# Nanobody swaps against dephospho-CoA kinase

The target is dephospho-CoA kinase from Tissierellia bacterium.

Target sequence: MIFKVGITGDIASGKSTVTSYLRKKGFTVIDADAISRSMTKDGSSVLREIEASFPGVVHDRKLDRKKLGRMVFSDPQKRKQLNAILHPLIRKEIRRQLDESGQIVFLDAPLLYEGGYEKEMDVVIYLALSKELQLERLMLRDGLSRQEALERMHSFDVPREEKMRKSYVIDNSGSFEDLLEKVDIFLDAFGLEKLR

Starting nanobody, numbered sequentially along the chain: QVQLQESGGGLVQAGGSLRLSCAASGSVLGILTMGWYRQAPGKEREFVATIDRVGNTNYADSVKGRFTISRDNAKNTVYLQMNSLKPEDTAVYYCAVSKERNAVNPEDMDYWGQGTQVTVSS

This is the structural model for those sequences.
């Protein structure tokens, strides 16, 4: 029996800090973005199915990730279509990695709710960051214009309020040390240190 | 998935005290909110108190200062200490839990106990 913890949150909310800390403590953290990228590496068989559904995104057995991203960015139906191709592969790989883990595993997924993965979790951590800090980090640290940052912040299909209501919220408005302390409080409140 | 067992109800004189307990079993690790609700004869089920895993509480105005909710995370048990009881507190008291943060209304709760009767005599 494996206890499953989802990790998601606001854009630029510090998920990598949390996942690095958890790994340092000895917890297994599955990175859904890394899994997704590995499913679509050059020459992957799934690229044929992606090209069939999204003509013009695969050239010379390589995925044009920017072009695919633009096609699905503003089209909820195309996002659902792409997810339907990738979700079975991602779920299969997640289950494979679960077989290698102990009594607890974390799943780091920025689109955890949009992909329906929250239904497979025992609890979800939502990393919250104020709109002002999200915008600041997207503009200064990621080099986005204000308009690009705002568009990125509003690109999620599941409302932020719904995600937060269904999750254990960790607010990252404070220091690096404050964030790690809040992670420790979570681990203690759910009795998880003993499961790693 | 989650089973809830209330205990501690009974008959008490006005001004008296009772302590209710509710033990949760099954898939309890995903529970974010535990709470107590009550239903008097002929009335709708109403919120009494809730508590989260780190100890933040909410109380109905009618019980604030008289009732105290607490929990034991190791035992997966929530308690309701009821002091200065009034005849108006007479009801069936229900334990309930939610996978949602800050659940308050009965419709936000995912699992319910069978209830325990509390009767406060004049």
């Amino acid at each position: 029996m494996i206890f499953k913890v989802g990790i998601t949150g606001d854009i630029a909310s510090g998920k990598s800090t949390v996942t690095s800390y958890l790994r340092k403590k000895g917890f297994t953290v599955i990175d859904a973005d890394a899994i997704s990228r590995s499913m679509t590496k050059d020459g992957s068989s799934v690229l044929r199915e992606i090209e069939a559904s999204f003509p013009g995104v695969v050239h010379d057995r390589k995925l044009d990730r920017k072009k695919l991203g633009r096609m699905v960015f503003s089209d909820p139906q195309k996002r659902k279509q792409l997810n339907a191709i990738l979700h079975p592969l991602i779920r299969k790989e997640i289950r494979r990695q679960l077989d290698e883990s102990g009594q607890i595993v974390f799943l780091d997924a920025p689109l955890l709710y949009e992909g329906g993965y929250e239904k497979e979790m025992d609890v979800v951590i939502y990393l919250a960051l104020s709109k002002e800090l999200q915008l600041e980090r997207l503009m200064l640290r990621d080099g986005l214009s204000r308009q690009e940052a705002l568009e990125r912040m509003h690109s999620f299909d599941v409302p932020r309020e719904e995600k937060m209501r269904k999750s254990y919220v960790i607010d990252n408005s404070g220091s690096f040390e404050d964030l790690l302390e809040k992670v420790d409080i979570f681990l203690d409140a759910f009795g998880l240190e003993k499961l790693r | 998935q989650v089973q809830l067992q209330e205990s501690g109800g009974g008959l008490v004189q006005a001004g008296g005290s009772l302590r209710l307990s509710c033990a949760a079993s099954g898939s309890v690790l995903g529970i974010l909110t535990m709470g107590w609700y009550r239903q008097a004869p002929g009335k709708e089920r109403e919120f009494v108190a809730t508590i989260d895993r780190v100890g933040n509480t909410n109380y109905a105005d009618s019980v604030k200062g008289r009732f105290t909710i607490s929990r034991d995370n190791a035992k997966n048990t929530v308690y309701l200490q009821m002091n200065s009881l009034k005849p108006e507190d007479t009801a069936v008291y229900y334990c309930a839990v939610s996978k949602e943060r800050n659940a308050v209304n009965p419709e936000d709760m995912d699992y319910w106990g069978q209830g325990t009767q509390v009767t406060v005599s004049s």

All structures and binding effects here come from computation rather than measurement.

## The CDR loops around target F3, R165 and F190

If you make L29V in this nanobody, predicted binding drops sharply. In CDR1, L29 rests against target F3, whereas the mutant has no reliable docking position. Valine is shorter and branches closer to the backbone, so it may fit poorly against the ring.

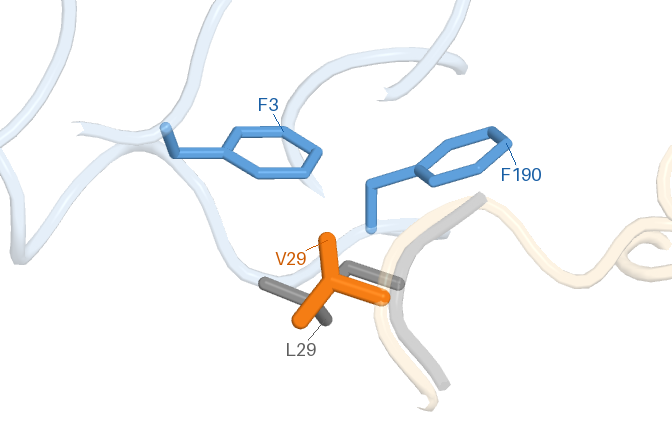
L29V overlaid on the parent's pose near target F3 and F190, with the old side chain gray, the new one orange and target residues blue. Only one of the repeated predictions is pictured each time, with dashes for its possible hydrogen bonds; some don't hold up in repeat predictions, and the text doesn't count them.

The pair L32W and R101W is expected to weaken binding greatly. Binder L32 lies against target S167 and F190, while R101 in CDR3 hydrogen-bonds to the backbone of target M164 and R165 and touches V169. The mutant cannot be placed with confidence. Tryptophan may be too bulky, but either swap could be responsible.

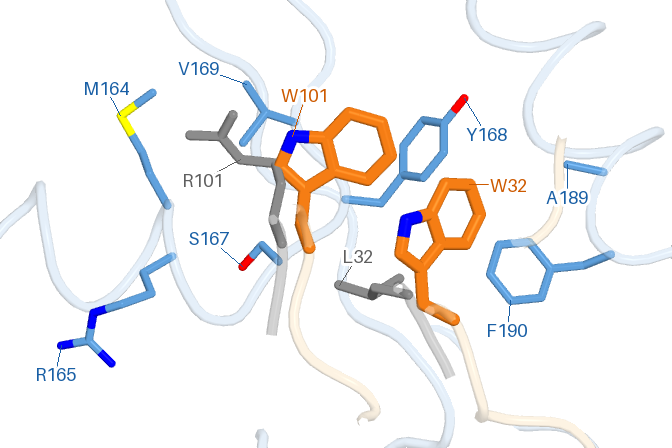
L32W and R101W with target residues including M164, R165, S167, V169 and F190.

Against the parent sequence, V54L with E100D is predicted to make a much poorer binder. V54 in CDR2 only grazes target Y168, I185 and A189, and E100 in CDR3 forms a salt bridge with target R165. Both swaps keep the chemistry and change the reach, yet no dependable complex emerges. The contacts do not say why.

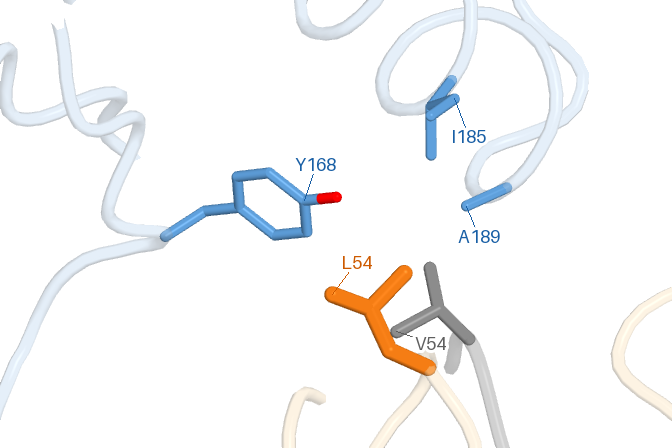
V54L beside target Y168, I185 and A189.

Binding-wise, the mutant carrying G30A and R101E is predicted to be severely impaired. Binder G30 just brushes target D122 and V123, while R101 holds the target backbone at M164 and R165. The mutant's placement is uncertain. Alanine may restrict CDR1, or the shorter, oppositely charged glutamate may fail to replace arginine as a hydrogen-bond donor.

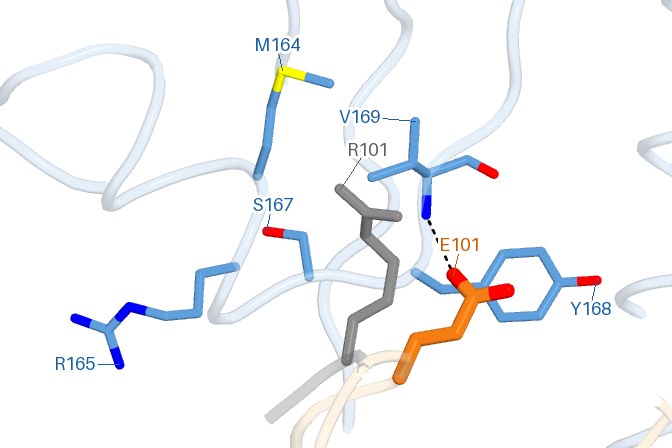
R101E with target M164, R165, S167, Y168 and V169.

Bottom line on I31R: much poorer predicted binding. Binder I31 makes only glancing contact with target F190, which does little to explain why the mutant lacks a convincing pose. The isoleucine may help shape CDR1, or a charge may be unwelcome near this hydrophobic patch.

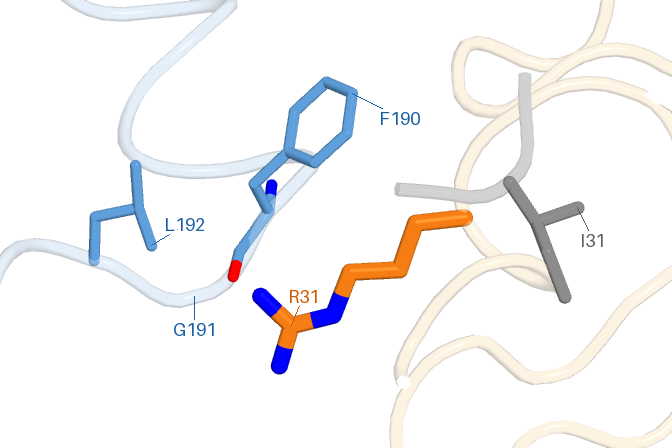
I31R overlaid on the parent's pose near target F190, G191 and L192.

For mutant L29I, modelled binding is greatly diminished. The parent's leucine meets target F3, but its isomer yields no trustworthy complex. Together with L29V, this suggests that branching next to the backbone suits the position badly, even when size and hydrophobicity are kept. The starting design remains the parent sequence.

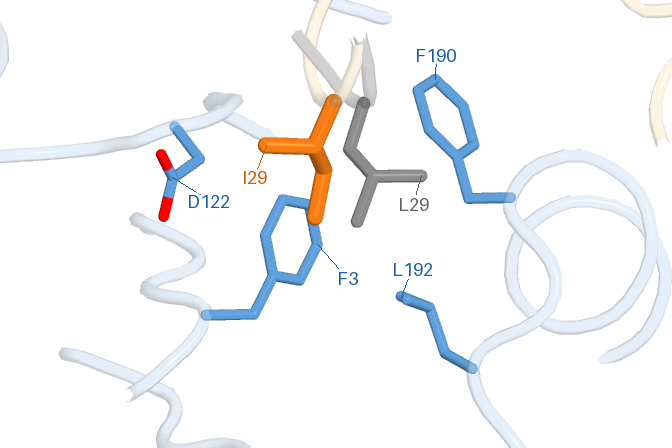
L29I overlaid on the parent's pose near target F3, D122, F190 and L192.

## CDR3 and the target stretch from M164 to V169

If you make E100L, predicted binding goes up substantially. The glutamate's salt bridge with target R165 disappears, and leucine lies against both R165 and K166. Binder D108 now forms a salt bridge with R165, and the backbone of binder R101 gains a hydrogen bond to the same residue.

Arginine and lysine have long hydrocarbon stems beneath their charged tips. Leucine plausibly covers those stems while D108 satisfies the charge of R165. This mutant becomes the parent sequence.

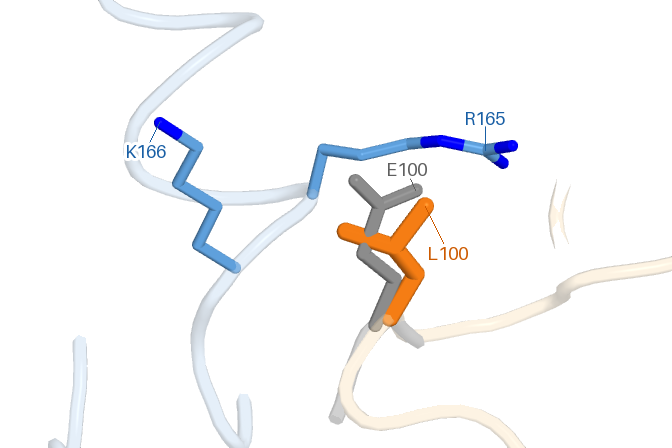
E100L beside target R165 and K166.

Combining R53I with R101K is expected to weaken binding severely. In the parent, R53 of CDR2 leans on target A189 and F190, and binder R101 hydrogen-bonds to M164 and R165. The mutant has no well-defined pose. Lysine keeps the charge but lacks arginine's flat hydrogen-bonding head, which may matter, although R53I could also account for the loss.

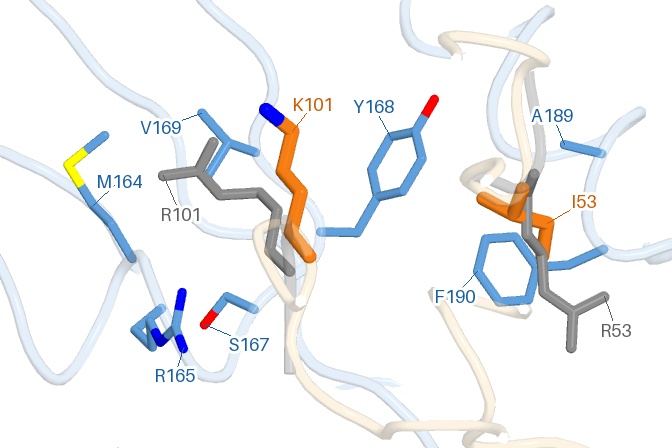
R53I and R101K overlaid on the parent's pose, with target residues including M164, R165, A189 and F190.

Relative to the parent sequence, G30H with R101V is predicted to give a far poorer binder. Binder G30 sits at the edge of contact with target D122, and histidine adds bulk there. Valine cannot reproduce the side-chain hydrogen bond from R101 to target M164. No reliable complex emerges, and the two effects cannot be separated.

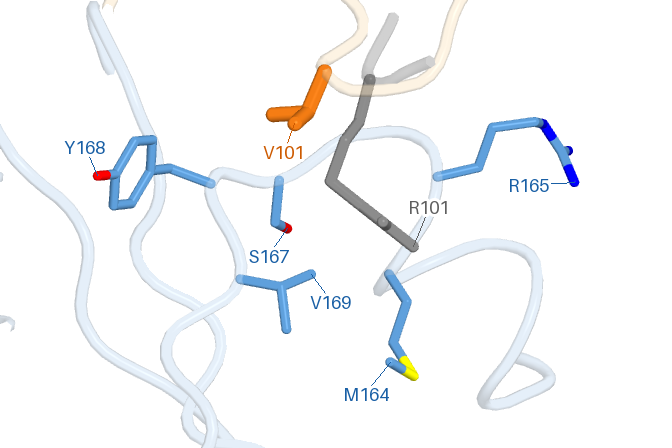
R101V with target M164, R165, S167, Y168 and V169.

In modelled binding, the R101N mutant is heavily impaired. Asparagine keeps the backbone-to-backbone hydrogen bond with target R165 and adds a bond to the backbone of S167. However, the bond to M164, the additional bond to R165 and the contact with V169 all go, and binder L32 loses its hold on target S167. This swap isolates position 101 and suggests that a short polar group cannot replace arginine's reach. The parent sequence still carries only E100L.

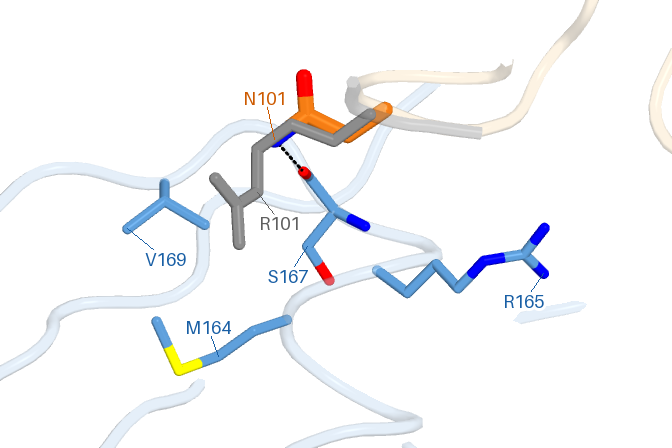
R101N with target M164, R165, S167 and V169.

## CDR1 and the target's N terminus

The bottom line on V28I with L29R is improved predicted binding. Binder position 28 makes no lasting target contact with either side chain. R29 keeps leucine's contact with target F3, adds hydrogen bonds to the backbone of M1 and I2, and settles against D122 in a salt bridge. Elsewhere, binder V54 closes onto target I185, while binder R53 loses contact with A189.

Arginine's stem seems to stand in for leucine while its tip reaches polar partners. That makes L29R the likelier contributor, though neither swap is tested alone. Both join E100L in the parent sequence.

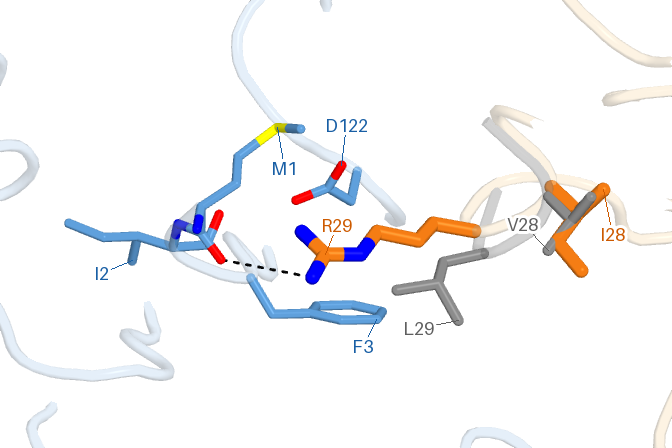
V28I and L29R with target M1, I2, F3 and D122.

With mutant R29Y, computed binding is diminished. Tyrosine still meets target F3, but the hydrogen bonds to M1 and I2 and the salt bridge with D122 are gone. An aromatic contact apparently cannot make up for these polar links, so R29 stays.

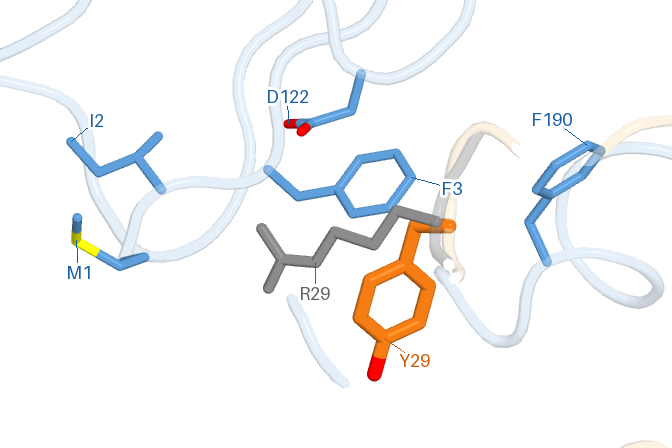
R29Y with target M1, I2, F3, D122 and F190.

## The loops around target Y168 and F190

If you make V54N and A103E together, predicted binding falls steeply. Binder V54 sits against target Y168 and I185; asparagine keeps Y168 and hydrogen-bonds to it, but gives up I185. In CDR3, A103 only skims target R165, whereas E103 forms a salt bridge with it. Meanwhile, binder R101 loses the backbone hydrogen bond to R165 that came with E100L. The new polar contacts may displace more useful ones, though neither swap can be singled out.

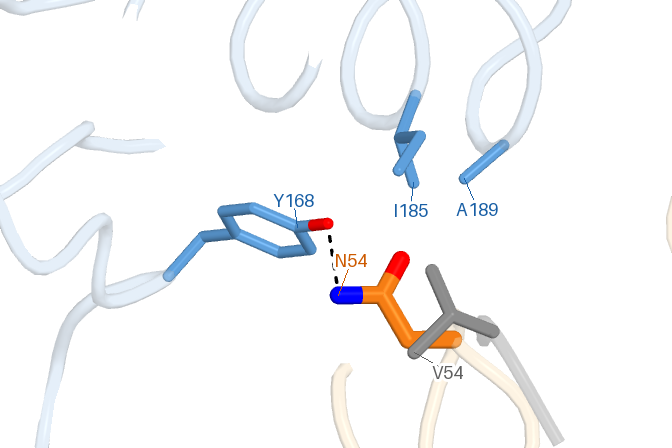
V54N beside target Y168, I185 and A189.

R53Y with L100T is expected to weaken binding by a wide margin. Tyrosine extends position 53's contacts from target F190 to V123, S167 and Y168 as well, but threonine loses leucine's hold on R165 and K166. The nanobody shifts, and its R29 loses the hydrogen bonds to target M1 and I2 and the salt bridge with D122. A broader contact in one loop seems not to repay the losses in the others. Either swap could drive the shift.

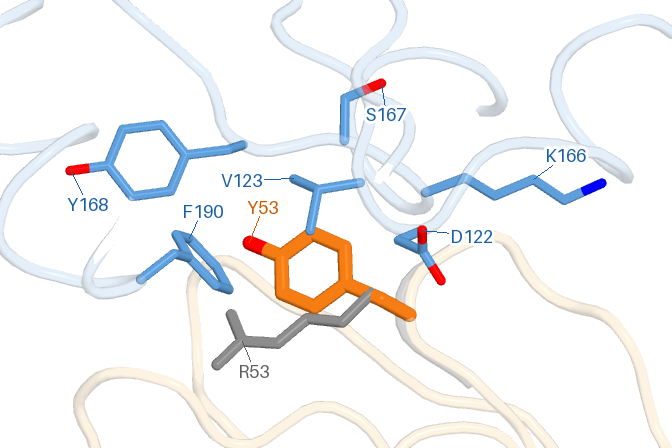
R53Y with the parent overlaid on the mutant's pose, near target residues including V123, S167, Y168 and F190.

Against the parent sequence, R29M is predicted to leave a poorer binder. Methionine touches target F3 and F190, but makes none of arginine's polar links to M1, I2 and D122. As with tyrosine, nonpolar contact appears to be worth less here than the charged tip. The parent sequence is kept.

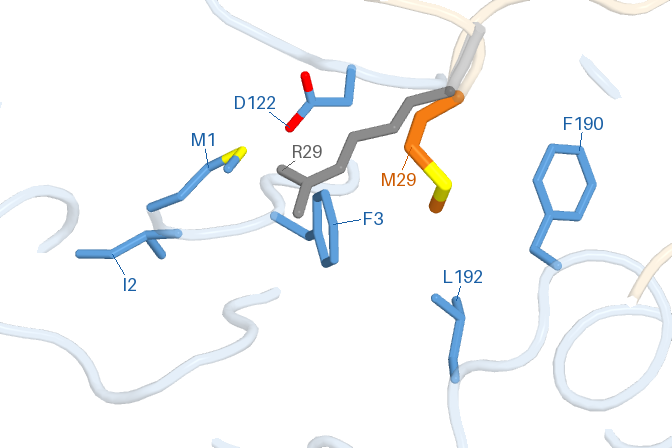
R29M with target M1, I2, F3, D122, F190 and L192.

## The whole interface

The best design carries V28I, L29R and E100L. It has a confidently modelled interface and is predicted to bind far better than the starting nanobody.

Final sequence: QVQLQESGGGLVQAGGSLRLSCAASGSIRGILTMGWYRQAPGKEREFVATIDRVGNTNYADSVKGRFTISRDNAKNTVYLQMNSLKPEDTAVYYCAVSKLRNAVNPEDMDYWGQGTQVTVSS

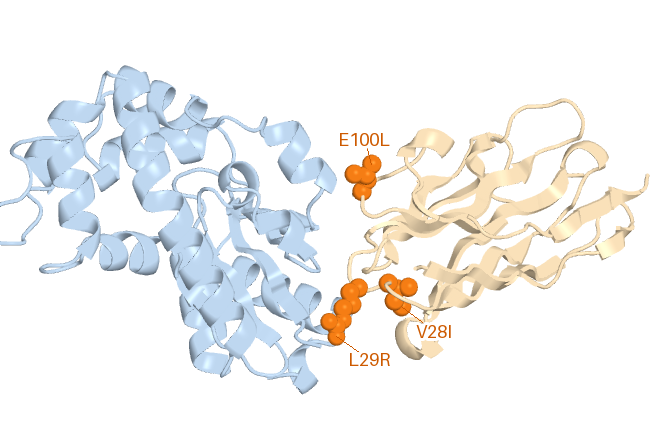
The final complex, with the target pale blue, the nanobody pale orange and the side chains changed from the start as orange spheres.

In CDR3, the predictions favor leucine at position 100 against target R165 and K166, with binder D108 supplying the salt bridge and the backbones of R101 and N102 hydrogen-bonding to R165. They also favor arginine at 101, reaching target M164 and V169. Every mutant that replaces it fares far worse, although only R101N tests the position alone.

In CDR1, they favor arginine at 29, which combines contact with target F3 and polar links to M1, I2 and D122. The best design also keeps L32 and R53 against target F190, and the small hydrophobic V54 against target Y168 and I185, but the evidence for these three comes only from paired swaps.

The predictions argue against valine or isoleucine at binder position 29, against trading its arginine for tyrosine or methionine, and against arginine at 31. More generally, they disfavor new contacts that come at the expense of the hydrogen bonds around target R165 or the target's N terminus.